The surface covered by the binder combines a stretch of helix, several loops, and strands rich in hydrophobic side chains. It belongs to a SnoaL-like domain-containing protein from Nocardiaceae, and the binder is a nanobody that reaches it with three loops, CDR1, CDR2 and CDR3. All structures and outcomes here are computed predictions, not measurements, and real binding may differ.

The target, possibly one domain of a larger protein: MSEITHADVVYGVQTAIAMYTQALDTGRTDDIVATFGAEATSEIDGVGTFQGHDALQEVYAGMVPTAPQRHLVGNIVITSWTAGEAAATSDLVFLLRGENGWAVQLLGRYEDVLVRDGDAWLFRSRKLSLTM

The starting nanobody: QVQLVESGGGSVQPGGSLRLSCVVSGYTSSFLNKGWFRQVPGKGLEWVSGIYPGIDDAYYADSVKGRFTISQDNAKNTVYLQMNSLKPEDTAMYYCAASLGSNIRSPVAAYWGKGTQVTVSS

Residues are numbered sequentially along each chain, without an antibody scheme. Each trial mutates the template, meaning the best design so far, and is compared with it.

## Trial 1: D57E+N103H

Binder Asp57, in CDR2, rests against the like-charged target Glu99 and hydrogen-bonds to its backbone. Binder Asn103, in CDR3, contacts target Met63, Val64 and Thr66, bonding to the Val64 backbone. Does D57E+N103H reduce affinity for the target?

Yes, predicted affinity falls sharply. The variant cannot be placed reliably on the target, so no contacts can be read, and this trial cannot separate the two mutations.

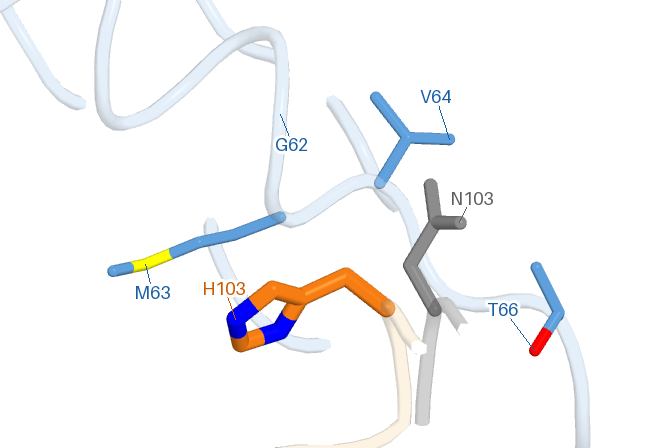
N103H, with the old side chain in gray, the new one in orange, and target Gly62, Met63, Val64 and Thr66 in blue. Dashes in these pictures mark polar contacts in a single prediction; a bond that most other predictions lack is treated as absent in the text.

## Trial 2: N103H

Binder Asn103 lies where the target's helix gives way to a loop, bonded to the backbone of target Val64. Could N103H alone cost the binder some grip?

Yes, the modelled grip loosens greatly, again with no dependable structure. Histidine here is enough to upset the starting design, perhaps because this template relies on the asparagine's hydrogen bond.

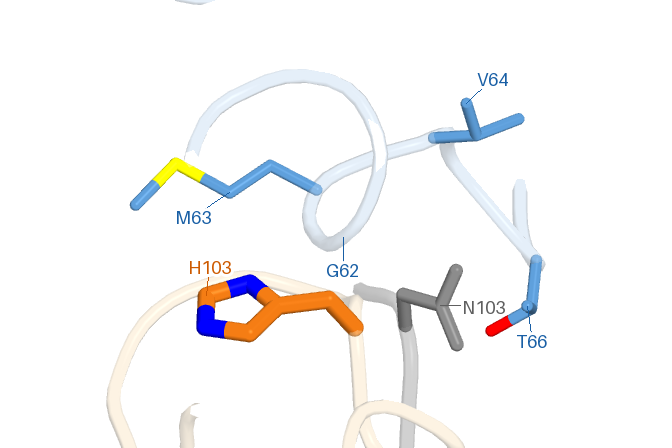
N103H beside target Gly62, Met63, Val64 and Thr66.

## Trial 3: N33T+N103H

Binder Asn33, in CDR1, hydrogen-bonds to target Gln105, while binder Asn103 holds the backbone of target Val64. Is binding preserved in the N33T+N103H variant?

No, it is predicted to be much reduced, and the binder's position is uncertain. N103H alone already does this, so the result shows only that N33T does not rescue it. The starting design remains the template.

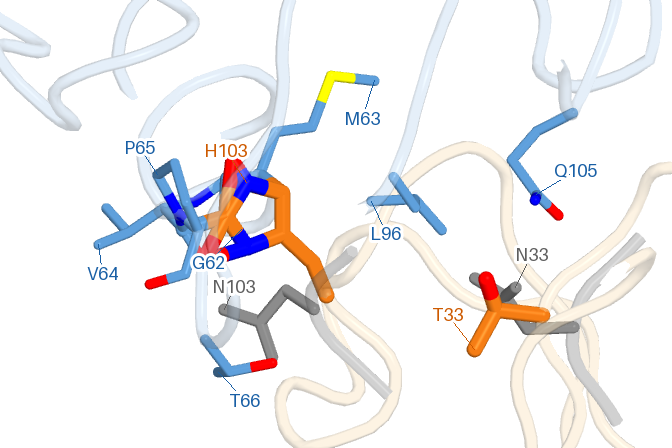
N33T+N103H with target residues including Met63, Val64, Thr66, Leu96 and Gln105.

## Trial 4: D57E+S99I

Binder Asp57 leans on target Glu99 and bonds to its backbone, whereas binder Ser99, in CDR3, has no lasting target contact. Does D57E+S99I send binding up or down, or leave it flat?

Up, by prediction, and this variant becomes the template. Binder Glu57 keeps the backbone bond and stays near the negative charge of target Glu99, but no longer presses against that residue. Binder Ile99 makes no consistent contact. Elsewhere, binder Phe31 trades target Met132 for Gln105, binder Ile55 and Leu100 gain target Arg97 and Ile44 respectively, and binder Ser102 loses target Ala67. The loops may settle more favorably, though neither mutation can be credited alone.

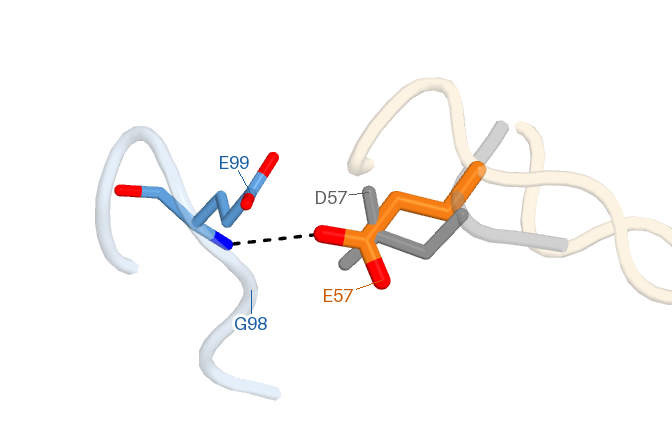
D57E beside target Gly98 and Glu99.

## Trial 5: Y52E+G101F

Binder Tyr52, in CDR2, hydrogen-bonds to target Thr66 and lies against Leu96. Binder Gly101, in CDR3, only grazes target Met63 and Phe94. Can Y52E+G101F be ordered without worry about losing binding?

No, binding is expected to drop. Binder Phe101 reaches target Met63, His71, Phe94 and Leu106, but binder Glu52 finds no stable partner, and binder Ile55 loses target Leu96, Arg97 and Gly98. The losses along CDR2 may outweigh whatever the new ring adds.

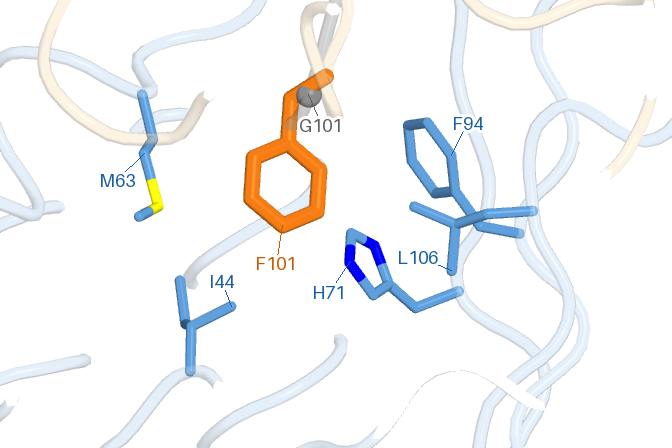
G101F among target Ile44, Met63, His71, Phe94 and Leu106.

## Trial 6: N33T+G54S

In this template, binder Asn33 only brushes target Gln105, and binder Gly54, in CDR2, sits just within reach of target Ala103 and Gln105. Is N33T+G54S worth making?

Probably, yes. A gain in binding is predicted, and both mutations join the template. Binder Thr33 hydrogen-bonds to target Gln105, while binder Ser54 lightly touches target Leu96 and Ala103 through Gln105. Binder Tyr52 also gains target Ala67, and binder Asn103 meets target Gly62 and bonds to its backbone. Small hydroxyl side chains plausibly suit the polar glutamine without crowding its strand, but each mutation's share is unknown.

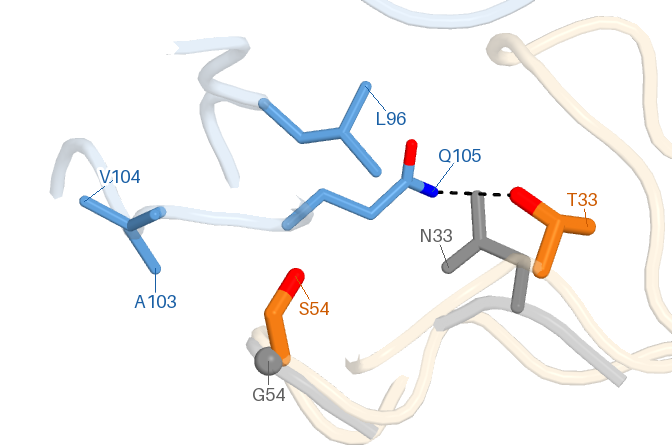
N33T+G54S beside target Leu96, Ala103, Val104 and Gln105.

## Trial 7: Y52L

Binder Tyr52 now covers target Ala67 and Leu96 and hydrogen-bonds to Thr66. Does Y52L reduce the binder's affinity?

Yes, computed affinity decreases greatly. Of those partners, leucine retains only target Leu96. Binder Leu32 loses target Leu106 and binder Asn103 loses target Gly62, although binder Ser54 gains a bond to target Gln105. Hydrophobicity alone seems insufficient here: tyrosine offers both a broad ring and a hydroxyl at its tip, a combination that leucine and glutamate lack.

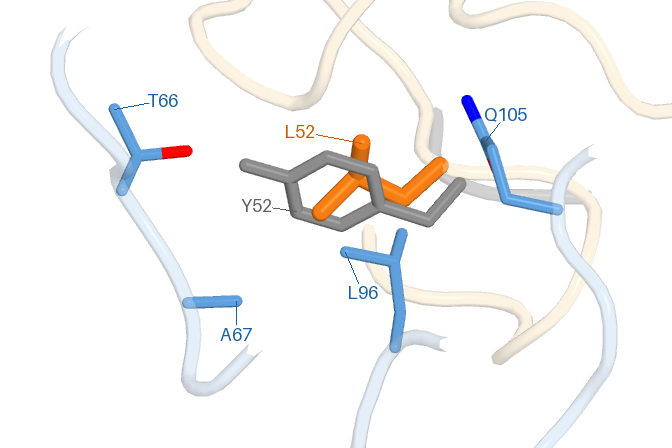
Y52L with target Thr66, Ala67, Leu96 and Gln105.

## Trial 8: S102I

Binder Ser102, in CDR3, rests on target Ala67. Its side chain hydrogen-bonds to target Gln69 and the Thr66 backbone, and its own backbone also bonds to Thr66. Could S102I loosen the binder's grip?

Yes, the predicted grip weakens. Isoleucine keeps the bond from its backbone and contacts target Thr66, Ala67, Phe94 and Leu96, but the side-chain bonds vanish. Binder Tyr52 also loses target Thr66 and Ala67. The added nonpolar contact apparently cannot repay the disrupted hydrogen bonds.

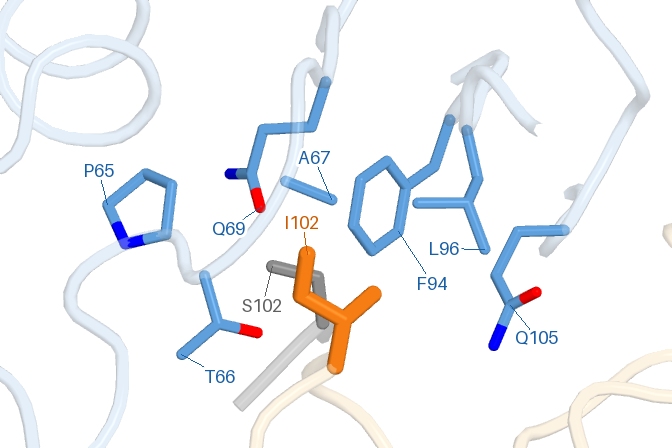
S102I among target residues including Thr66, Ala67, Gln69, Phe94 and Leu96.

## Trial 9: S54F+S102N

Binder Ser54 skims target Leu96 and Ala103 through Gln105, while binder Ser102 bonds to target Thr66 and Gln69. Is binding preserved with S54F+S102N?

No, a large reduction is predicted, and no trustworthy arrangement of the complex emerges. Both mutations enlarge a small residue close to the target, so crowding is plausible, but either could be responsible.

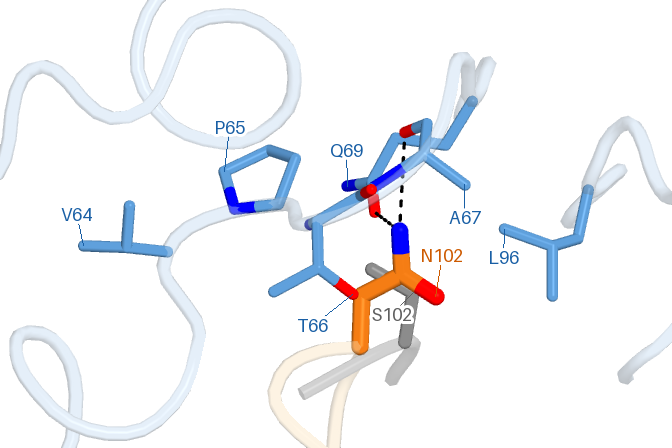
S102N with target Val64, Pro65, Thr66, Ala67, Gln69 and Leu96.

## Trial 10: Y111F

Binder Tyr111, in CDR3, lies across target Gly46, Val47 and Leu130 and hydrogen-bonds to the Asp45 backbone. Up, down or flat: how does Y111F affect binding?

Flat, as modelled, and the template keeps tyrosine. Phenylalanine gives up the hydrogen bond but covers the same residues. The hydroxyl therefore seems dispensable, perhaps because water can satisfy that backbone about as well.

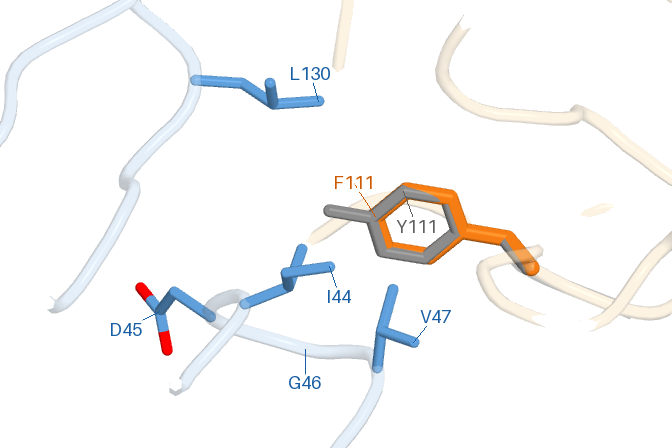
Y111F against target Ile44, Asp45, Gly46, Val47 and Leu130.

## Trial 11: S54F+S102F

Binder Ser54 sits lightly by target Ala103 and Gln105, and binder Ser102 links target Thr66 and Gln69. Is S54F+S102F safe to order without losing binding?

No, binding is expected to fall steeply. The modelled complex is too uncertain to reveal why. Still, every replacement of binder Ser102 so far accompanies a loss, consistent with a site suited to a small hydroxyl side chain.

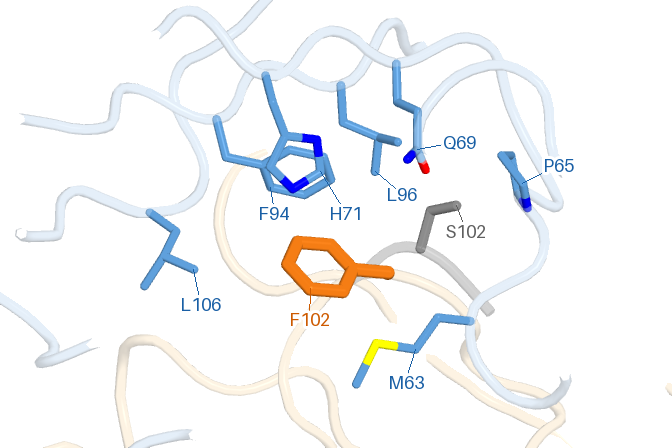
S102F among target residues including Met63, Gln69, His71, Phe94 and Leu96.

## Trial 12: S106G

Binder Ser106, in CDR3, sits against Gly62 of the target's helix and hydrogen-bonds to its backbone. Is S106G worthwhile?

Probably not, since binding is predicted to fall. Glycine makes only a glancing contact with target Gly62, and the bond is gone. That missing bond is the simplest explanation, though glycine may also make the loop more flexible.

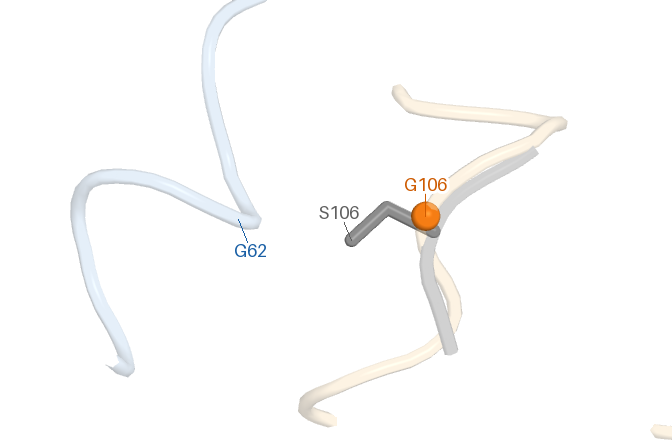
S106G beside target Gly62.

## Trial 13: S29V+S54W

Binder Ser29, in CDR1, has no persistent target contact, and binder Ser54 grazes target Leu96 and Ala103 through Gln105. Does S29V+S54W lower affinity?

Yes, predicted affinity is far lower. Binder Val29 remains uninvolved, while binder Trp54 presses on target Ala103 and Gln105. Its neighbor Ile55 loses target Leu96 and Arg97, and some CDR3 contacts shift. A bulky ring may push CDR2 out of place, which would fit both S54F variants too, although no trial isolates this position.

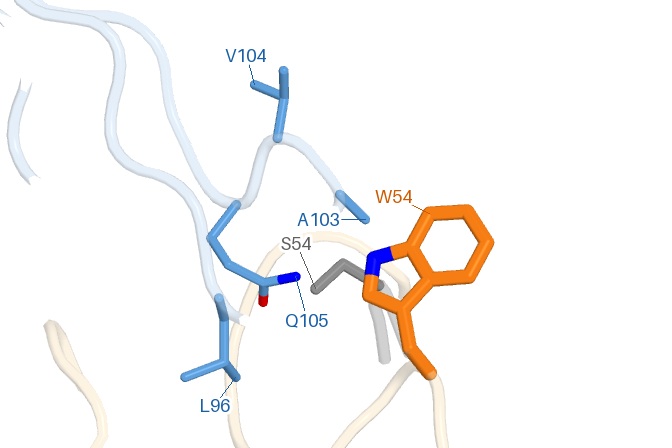
S54W beside target Leu96, Ala103, Val104 and Gln105.

## Trial 14: N103H

In the current template, binder Asn103 contacts target Gly62, Met63, Val64 and Thr66, bonding to the backbones of Gly62 and Val64. Could N103H cost this binder some grip?

No, the modelled grip tightens, and N103H enters the template. Histidine lies against target Gly62 and Met63 without either hydrogen bond. Binder Ser102 regains a bond to the backbone of target Ala67 and binder Ala109 meets target Met63, while binder Ser106 loses its packing against target Gly62.

The same mutation is strongly unfavorable in the starting design, so its effect depends on some combination of N33T, G54S, D57E and S99I. They may seat the loops well enough to make the asparagine's bonds unnecessary.

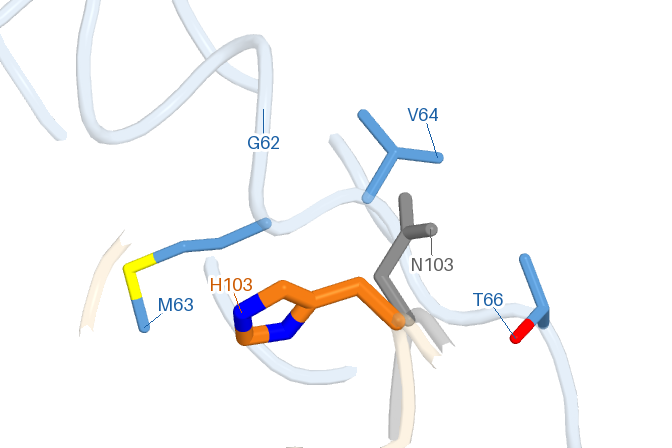
N103H with target Gly62, Met63, Val64 and Thr66.

## Trial 15: T28S+P53T

Neither binder Thr28, in CDR1, nor binder Pro53, in CDR2, consistently touches the target in this template. Does binding survive T28S+P53T?

Yes, it is predicted to be essentially preserved, and the template is unchanged. The replacements form no lasting contacts either, which probably explains the tolerance.

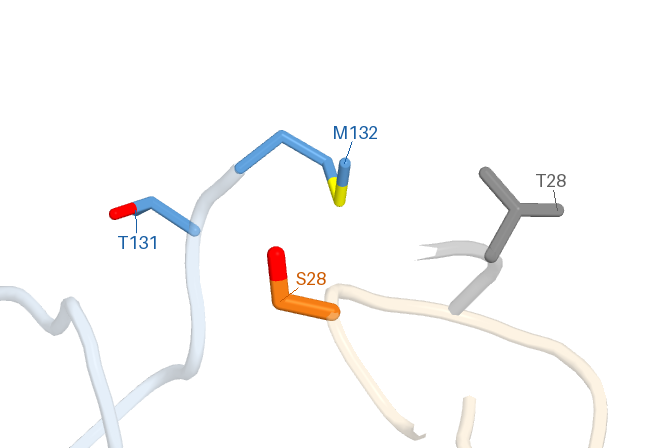
T28S near target Thr131 and Met132, with the old binder superimposed on the new pose.

## Trial 16: H103Y

Binder His103 rests on Gly62 and Met63 of the target's helix. With H103Y, is binding up, down or flat?

Down, and by a large predicted margin. Tyrosine keeps only target Met63, while binder Val108 loses target Val59 and binder Tyr111 loses target Val47. The longer side chain may fit poorly against the helix and shift the rest of CDR3.

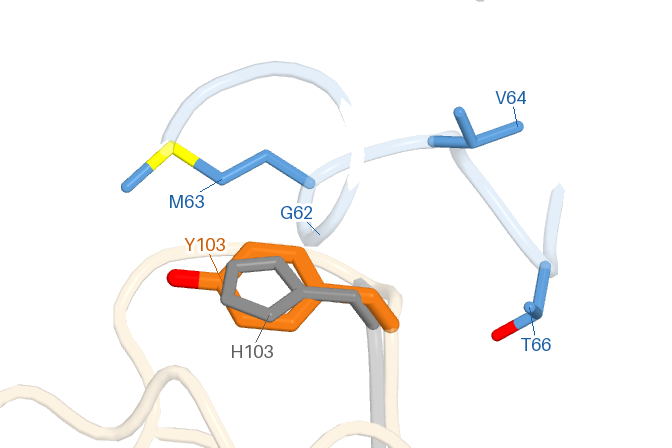
H103Y beside target Gly62, Met63, Val64 and Thr66.

## Trial 17: T28S+D56G

Binder Thr28 and Asp56, the latter in CDR2, both lack a regular partner on the target. Can T28S+D56G be ordered without fear of weaker binding?

Yes, binding is expected to hold steady, and the template stays as it is. Neither new residue engages the target, suggesting that the lost methyl group and charge matter little.

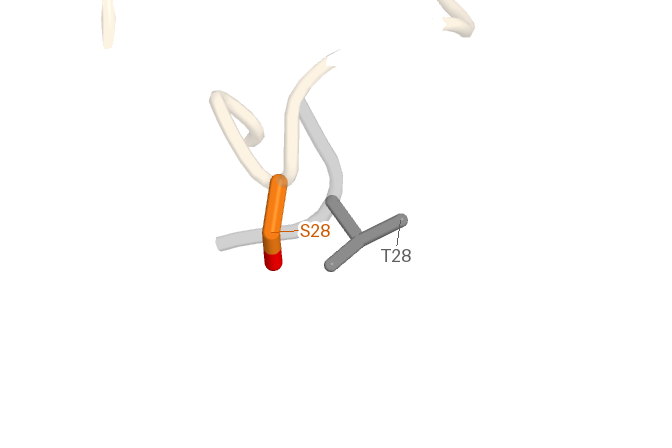
T28S, with no target residue close enough to draw.

## Trial 18: P53T+D56G

Binder Pro53 and Asp56 sit in CDR2 without a firm contact to the target. Is P53T+D56G worth trying?

Not for binding, where no change is expected, so neither mutation is kept. Both positions remain free of stable contacts, and the loop apparently tolerates the extra backbone freedom.

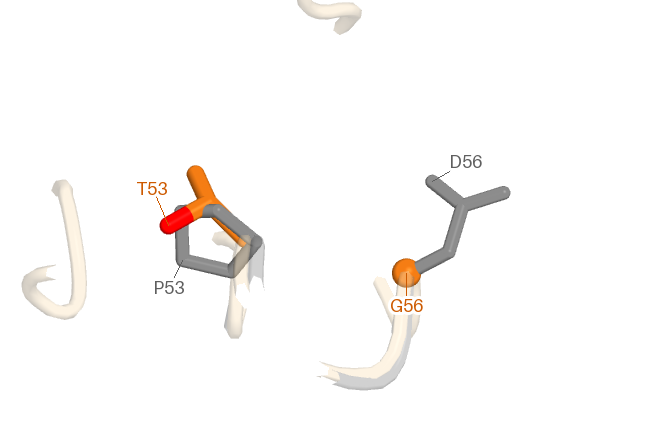
P53T+D56G, with no target residue near enough to show.

## What the target wants

The best design is the variant from trial 14, carrying N33T+G54S+D57E+S99I+N103H. It has a confidently modelled interface and is predicted to bind far better than the start.

Its sequence: QVQLVESGGGSVQPGGSLRLSCVVSGYTSSFLTKGWFRQVPGKGLEWVSGIYPSIDEAYYADSVKGRFTISQDNAKNTVYLQMNSLKPEDTAMYYCAAILGSHIRSPVAAYWGKGTQVTVSS

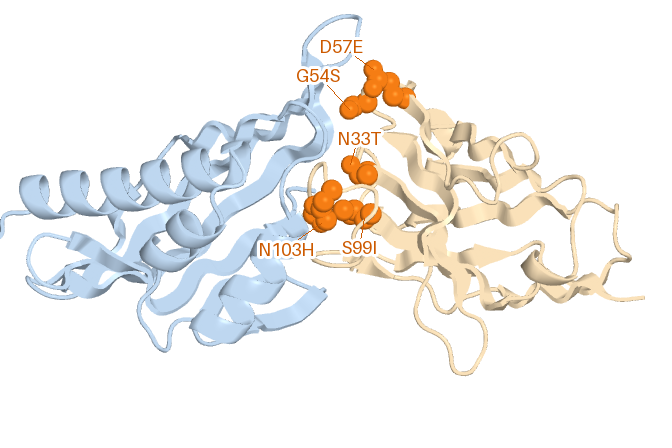
The whole final complex, with the target in pale blue, the binder in pale orange, and side chains that differ from the start as orange spheres.

The predictions favor a binder that hydrogen-bonds to the target around Thr66 and Gln69, using tyrosine at binder position 52 and serine at 102. Against the target's helix they favor serine at binder position 106 and histidine at 103, but histidine only in the design carrying the other retained mutations. In the starting design, asparagine fares far better.

Near target Gln105, the favored binder pair is the small, polar Thr33 and Ser54. Binder Glu57 and Ile99 are likewise supported only as a pair. Binder Leu100 and Tyr111 cover the hydrophobic patch of target Ile44, Val47 and Leu130, with phenylalanine serving about as well as that tyrosine. Binder positions 28, 53 and 56 tolerate the changes tried without benefit.

The predictions argue against replacing binder Tyr52 or Ser102, removing the side chain at 106, placing tyrosine at 103 and, less certainly, putting a large aromatic at 54. On this surface, they favor keeping the hydrogen bonds around target Thr66 over adding hydrophobic bulk at their expense.